Mutating a nanobody against a response regulator

The target is a response regulator from Alphaproteobacteria, possibly a single domain of it: MAKILLVEDDPRIASFVTRGLKAEGHMLDIAGNGQTAMAMMRKADYPLVILDRMLPDFDGVTVCRQMRSENITARVLMLTARDA

The starting binder is a nanobody, numbered sequentially along its chain: QVQLVESGGGLVQAGDSLTLSCAASGRTFSLYTMGWFRQHPGKEREFVASIAWVLEETYYADSVKGRFTISRDDVKNMVYLQMNSLKPEDTAVYYCAASRSYPSSPSAEFFDYWGQGTQVTVSS

Backbone model:
Amino acid sequence: MAKILLVEDDPRIASFVTRGLKAEGHMLDIAGNGQTAMAMMRKADYPLVILDRMLPDFDGVTVCRQMRSENITARVLMLTARDA
Amino acid sequence: QVQLVESGGGLVQAGDSLTLSCAASGRTFSLYTMGWFRQHPGKEREFVASIAWVLEETYYADSVKGRFTISRDDVKNMVYLQMNSLKPEDTAVYYCAASRSYPSSPSAEFFDYWGQGTQVTVSS
């Protein structure tokens, strides 16, 4: 059982991912934008961050770069757009 | 352009019950984590209770667990805080708040929208 951070602003996607992860026994926090995600990561250790590319304030890649610049070593699973 | 308006505060005696209400306008809050915070004189706002949009999971501060119940009515865009067995230390201004985030350790910085507050005073 691990505490996962989901960074996702679409509530339907967040609900789908949350239901799946909780069925597998994981604890989950949700950040609705990149700025809040960084604030949460500064306050708690997340071994895994699931990160949407399309956030209201940042590209998810920008969040990932900021994580590394602050020495936040969580593993990142990027949610990519299906269009590509 | 989101407004939250609290109501239902007042003066009660220790041991009484009180229900706070929060009305949302400007948008539907069925997709928000809703919460209650309170502020004692001279102190920062402290977390009281929250209810997520996801699975409607609820969280409570230890000081109110078992006495307070948060609920939501997403059709009416209302959030309620049922406060039972009130104590003088529950005296505070109570704020309704909303967030698109769902932190397991809620703090005021994670909430985006705030009401103006309603006073609850519990006399001994």
């Amino acid at each position: 059982m691990a505490k996962i951070l989901l960074v996702e602003d679409d509530p339907r996607i967040a609900s789908f991912v949350t239901r799946g992860l909780k069925a597998e026994g994981h604890m989950l926090d949700i950040a609705g934008n990149g700025q809040t995600a960084m604030a949460m990561m500064r306050k708690a250790d997340y071994p895994l961050v699931i990160l949407d590319r399309m956030l209201p304030d940042f590209d998810g890649v920008t969040v990932c770069r900021q994580m590394r610049s602050e020495n936040i070593t969580a593993r990142v699973l990027m949610l990519t757009a299906r269009d590509a | 352009q989101v407004q939250l308006v609290e109501s239902g505060g007042g003066l009660v005696q220790a041991g009484d019950s009180l229900t706070l209400s929060c009305a949302a306008s400007g948008r539907t809050f069925s997709l928000y984590t809703m919460g209650w915070f309170r502020q004692h004189p001279g102190k920062e706002r402290e977390f009281v209770a929250s209810i997520a949009w996801v699975l409607e999971e609820t969280y409570y501060a230890d000081s109110v667990k078992g006495r307070f119940t948060i609920s939501r009515d997403d059709v009416k865009n209302m959030v309620y805080l049922q406060m039972n067995s009130l104590k003088p230390e529950d005296t505070a201004v109570y704020y309704c708040a909303a967030s698109r985030s769902y932190p397991s350790s809620p703090s005021a910085e994670f909430f985006d929208y705030w009401g103006q507050g309603t006073q609850v005073t519990v006399s001994s």

Nothing here is measured: every structure and every effect on binding is a computed prediction.

1. Can you say whether V54P in the binder raises binding? Prediction: it doesn't; it lowers it. Val54, in CDR2, rests against the target's helical residues Ser15 and Thr18, whereas the proline variant has no reliable pose. Proline restricts the backbone and may distort the loop.

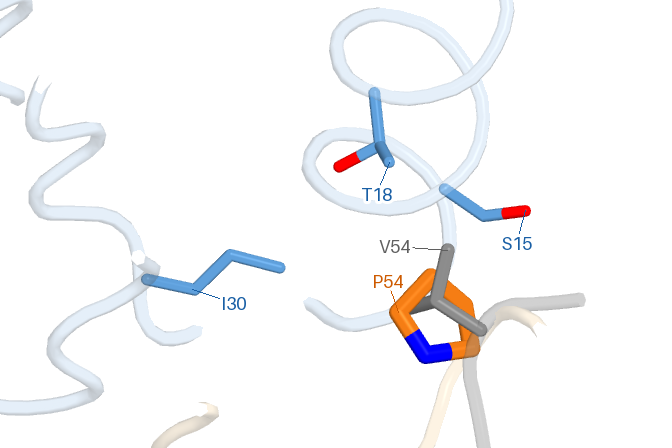
V54P near target Ser15, Thr18 and Ile30, with the old side chain gray, the new one orange and target residues blue. Each close-up shows one of several predicted models, with close polar atoms joined by dashes; the text goes by what most predictions agree on, which may be fewer bonds.

2. How would binding shift if the binder took on L55M? Prediction: it would probably not shift. Leu55 in CDR2 lies against target Arg19. Methionine is similarly hydrophobic, but its placement is uncertain, so the contacts cannot explain the tie. The parent sequence stays.

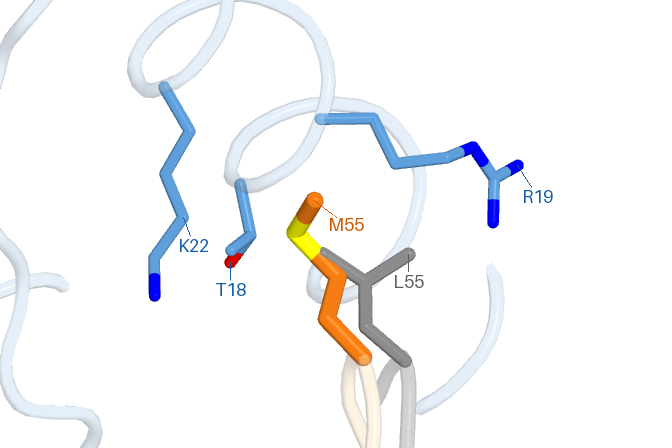
L55M near target Thr18, Arg19 and Lys22.

3. If I introduce L31F and S101D, does binding go down? Prediction: yes, it drops. Leu31 in CDR1 touches target Pro11, and Ser101 in CDR3 hydrogen-bonds to the backbone of target Gly32. The variant cannot be placed with confidence. Added bulk at 31 or charge at 101 could be responsible.

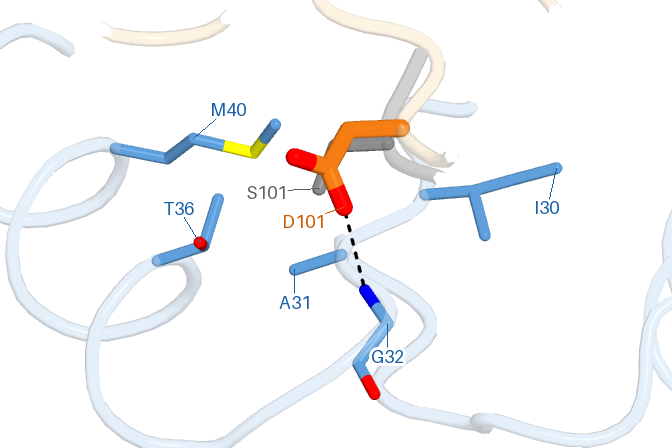
S101D near target Ile30, Ala31, Gly32, Thr36 and Met40.

4. Does binding survive V54F and E109W intact? Prediction: no, it weakens. No dependable pose emerges. Phenylalanine may crowd the helix where Val54 sits, and tryptophan cannot reproduce the salt bridge from Glu109 in CDR3 to target Lys43. Either mutation could account for the loss.

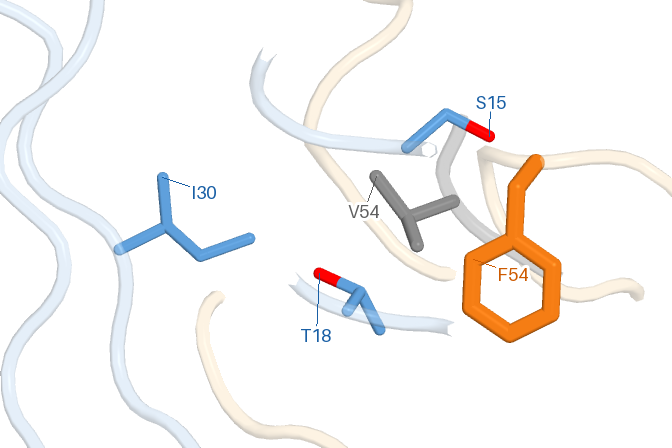
V54F near target Ser15, Thr18 and Ile30.

5. Can you say whether V54I raises binding? Prediction: it does. Ile54 keeps valine's contacts with target Ser15 and Thr18, while binder Trp53 gains a hydrogen bond to the backbone of target Pro11. Isoleucine retains valine's branched shape and adds one carbon, which plausibly fits the helix more snugly. This variant becomes the parent sequence.

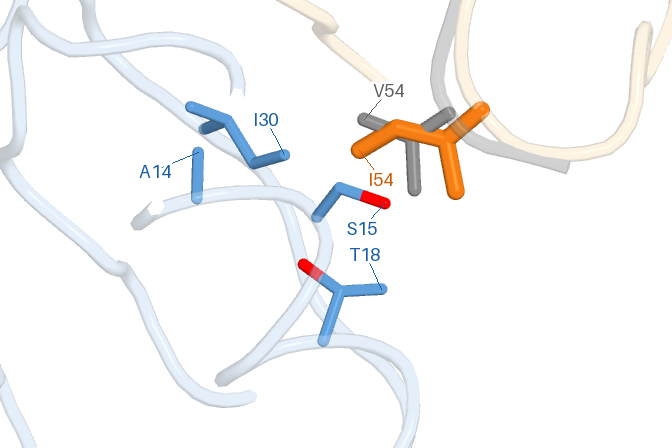
V54I near target Ala14, Ser15, Thr18 and Ile30.

6. How would binding shift if the binder took on R100W? Prediction: it would likely weaken greatly. Arg100 in CDR3 leans on target Pro11, and with tryptophan the pose becomes uncertain. A rigid, neutral ring may suit this spot, near the acidic target Asp9, less well than a flexible, positive chain.

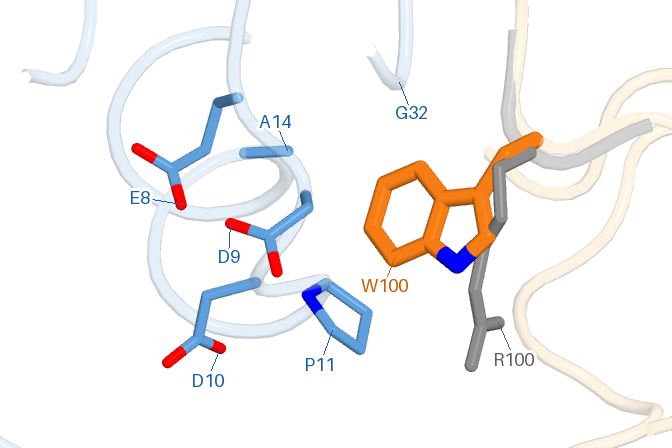
R100W near target Glu8, Asp9, Asp10, Pro11, Ala14 and Gly32.

7. If I introduce L55D, does binding go down? Prediction: no, it goes up. In the current parent sequence Leu55 has no consistent target contact, whereas Asp55 forms a salt bridge with target Arg19. A negative charge appears to use this basic stretch of helix better than leucine or methionine does. L55D is carried forward.

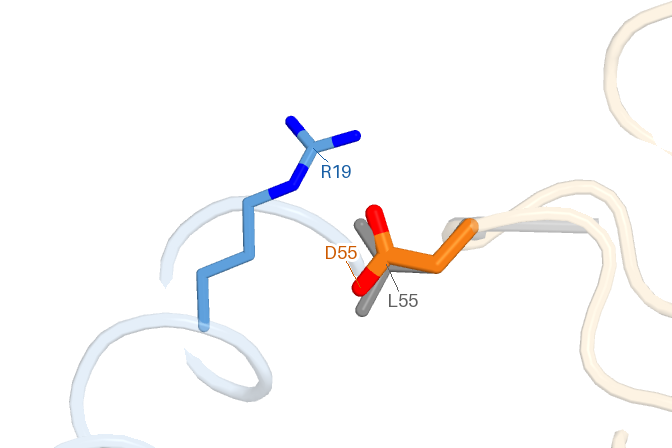
L55D beside target Arg19.

8. Does binding survive T33N and W53F intact? Prediction: yes, and it improves. Position 33 in CDR1 makes no lasting target contact before or after. Trp53 in CDR2 touches target Pro11 and Ile30 and hydrogen-bonds to Ser15 and the Pro11 backbone; Phe53 keeps only the packing on Pro11. Binder Ile54 now reaches target Arg19, Asp55 switches from Arg19 to target Lys22, and binder Ser107 loses its hydrogen bond to target Lys43. The smaller ring may let CDR2 settle differently, though neither mutation can be credited alone. Both are kept.

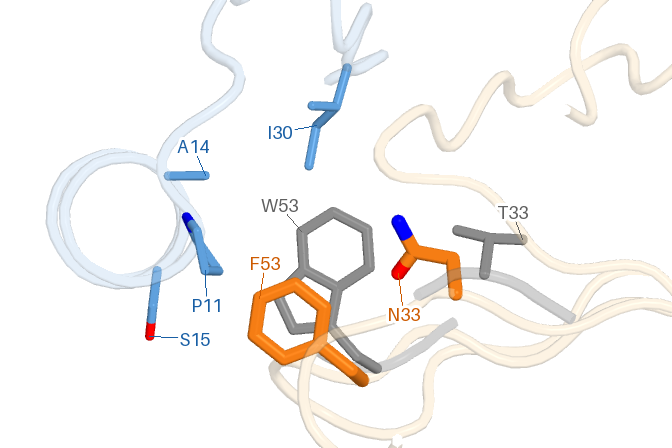
W53F and T33N with target Pro11, Ala14, Ser15 and Ile30.

9. Can you say whether F53I with Y102W raises binding? Prediction: it doesn't; it lowers it. Ile53 only grazes target Pro11, where Phe53 sits firmly. Trp102 in CDR3 preserves tyrosine's packing and backbone hydrogen bond with target Ile30. Binder Arg100 trades its Pro11 contact for a salt bridge to target Asp9, while Ile54 and Asp55 lose target Arg19 and Lys22, respectively. A loosened CDR2 is a plausible cause, but either mutation could contribute.

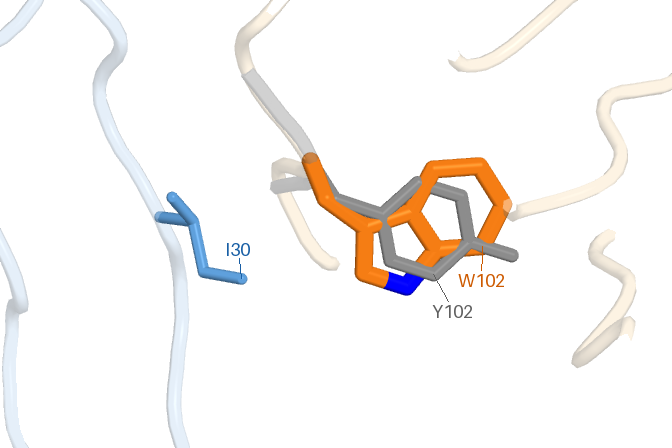
Y102W beside target Ile30.

10. How would binding shift if the binder took on L31G? Prediction: it would probably not shift. Leu31 rests on target Pro11, which glycine hardly reaches, so the leucine side chain seems to contribute little. The parent sequence is unchanged.

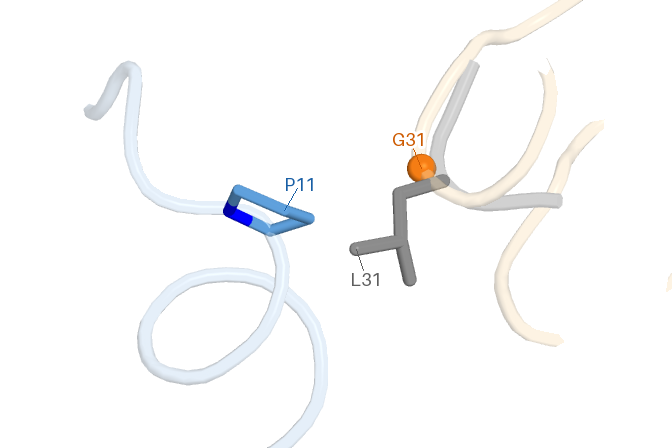
L31G beside target Pro11.

11. If I introduce R100I and Y102N, does binding go down? Prediction: yes, it drops sharply. The parent sequence has Arg100 on target Pro11 and Tyr102 packed and backbone-bonded against target Ile30; the variant has no trustworthy pose. Losing the positive charge, the aromatic ring or both may unsettle CDR3.

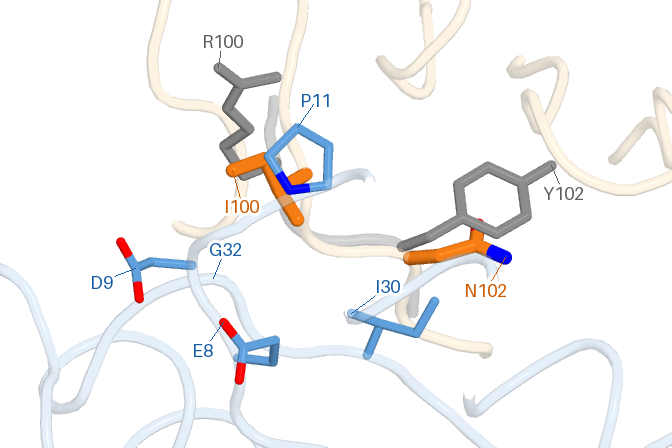
R100I and Y102N near target Glu8, Asp9, Pro11, Ile30 and Gly32.

12. Does binding survive S104L intact? Prediction: no, it weakens severely. Ser104 in CDR3 hydrogen-bonds to the target's strand residues Lys3 and Asp29, and its backbone also bonds to Asp29. The leucine variant finds no convincing pose, probably because a larger, nonpolar side chain cannot replace the hydroxyl between these charges.

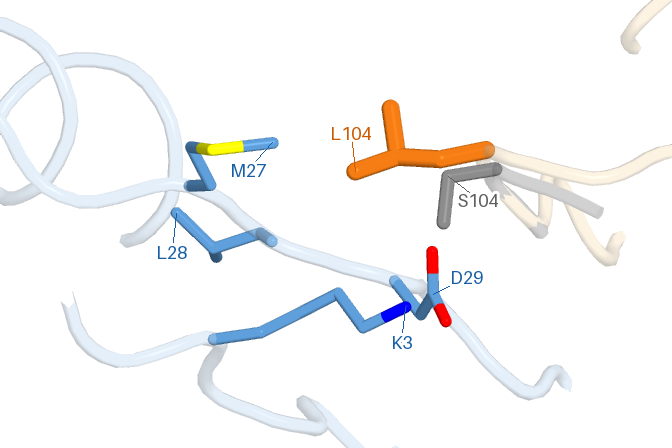
S104L near target Lys3, Met27, Leu28 and Asp29.

13. Can you say whether Y102W with S104D raises binding? Prediction: it doesn't; it lowers it greatly. Trp102 again retains tyrosine's contacts with target Ile30. Asp104 keeps the backbone bond to target Asp29 and forms a salt bridge with target Lys3, but presses its negative charge against Asp29. Binder Ile54 also loses target Arg19. Repulsion may outweigh the new bridge, although the tryptophan's share is unknown.

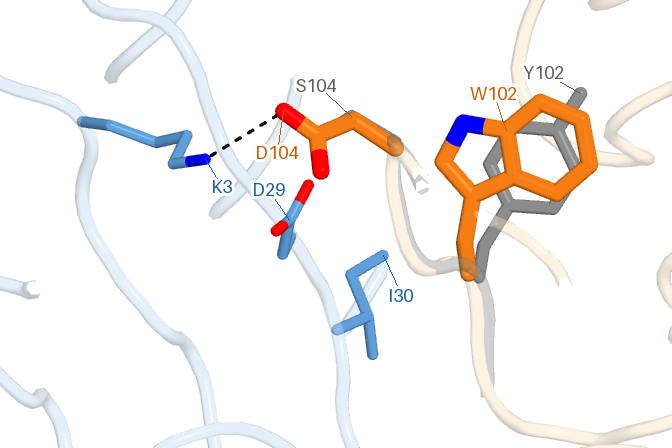
S104D and Y102W with target Lys3, Asp29 and Ile30.

14. How would binding shift if the binder took on L31T and A52S? Prediction: it would probably strengthen. Thr31 touches target Pro11 as leucine does, and position 52 in CDR2 has no regular target contact as alanine or serine. The contacts do not explain the gain or assign it to either mutation. Both enter the parent sequence.

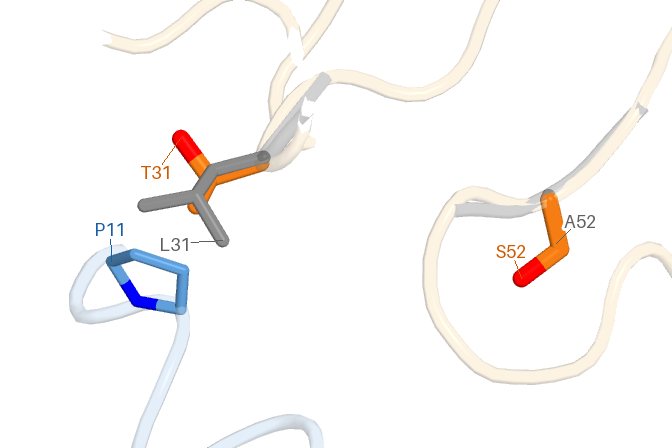
L31T and A52S with target Pro11.

15. If I introduce T31S, does binding go down? Prediction: no, it holds steady. Serine maintains the contact with target Pro11, suggesting that threonine's methyl group is dispensable. The parent sequence keeps Thr31.

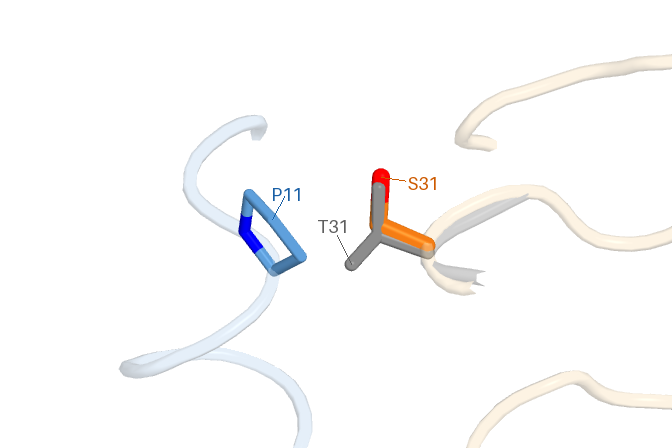
T31S beside target Pro11.

16. Does binding survive Y102S intact? Prediction: no, it weakens substantially. Ser102 keeps the backbone hydrogen bond to target Ile30 and even packs against it, as Tyr102 no longer does in this parent sequence. Binder Ile54, however, loses target Arg19. The local contacts hardly explain so large a drop; the ring may help support the binder's loops.

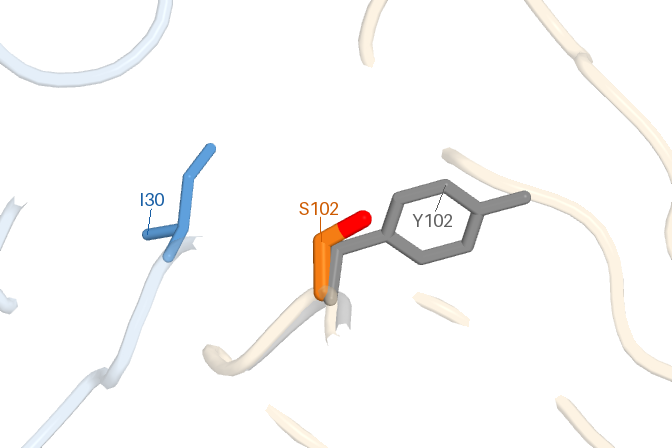
Y102S beside target Ile30.

17. Can you say whether R100Y raises binding? Prediction: it doesn't; it lowers it steeply. Arg100 lies on target Pro11, whereas Tyr100 merely brushes target Ile30 and Gly32. As with tryptophan and isoleucine, the replacement lacks arginine's flexibility and charge, and either property may matter here.

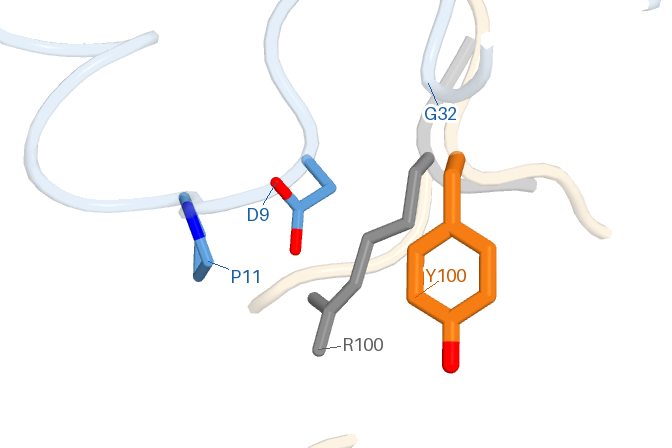
R100Y near target Asp9, Pro11 and Gly32.

18. How would binding shift if the binder took on S101D and Y102D? Prediction: it would likely weaken greatly. Ser101 touches target Ala31 and bonds to the Gly32 backbone, while Tyr102 pairs its backbone with that of target Ile30. The variant yields no credible pose. Two negative charges may be costly against these uncharged residues, though their effects cannot be separated.

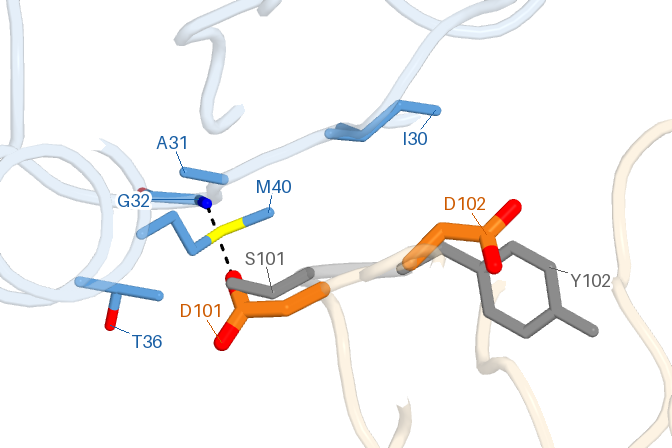
S101D and Y102D near target Ile30, Ala31, Gly32, Thr36 and Met40.

The best design is variant 14, which carries L31T, T33N, A52S, W53F, V54I and L55D. It has a confidently modelled interface and is predicted to bind far better than the start: QVQLVESGGGLVQAGDSLTLSCAASGRTFSTYNMGWFRQHPGKEREFVASISFIDEETYYADSVKGRFTISRDDVKNMVYLQMNSLKPEDTAVYYCAASRSYPSSPSAEFFDYWGQGTQVTVSS

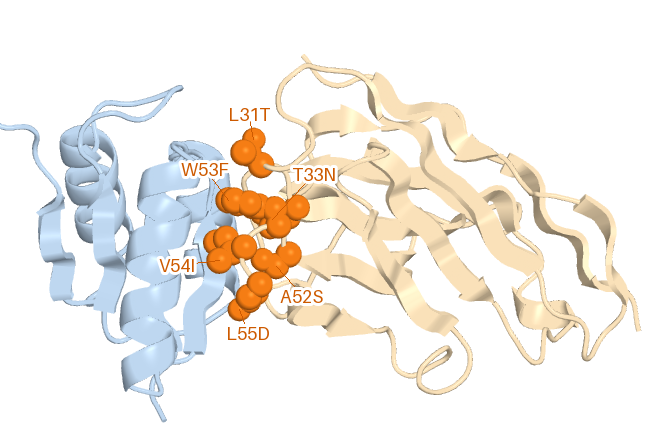
The whole final complex, with the target pale blue, the binder pale orange and side chains that differ from the start as orange spheres.

Against this target, the predictions favor keeping the binder's CDR3 as it is. Arg100 covers target Pro11, Ser101 and Tyr102 bond to the backbone of target Gly32 and Ile30, and the small, neutral Ser104 bridges target Lys3 and Asp29. Binder Pro103 and Phe110 provide hydrophobic cover for target Met40, with Phe110 also reaching Thr36 and Ala39, and Glu109 pairs with target Lys43.

In CDR2, the predictions favor phenylalanine at 53 against target Pro11, isoleucine at 54 along the target helix from Ala14 to Arg19, and acidic residues at 55 and 57 facing target Lys22. Binder position 31 tolerates small side chains. Asn33 and Ser52 belong to the favored design, but their individual value is unknown.

The predictions argue against proline at binder position 54, aromatic replacements for Arg100, serine at 102 and leucine at 104. Aspartate at 101, 102 or 104 also looks unfavorable, although it appears only alongside other mutations.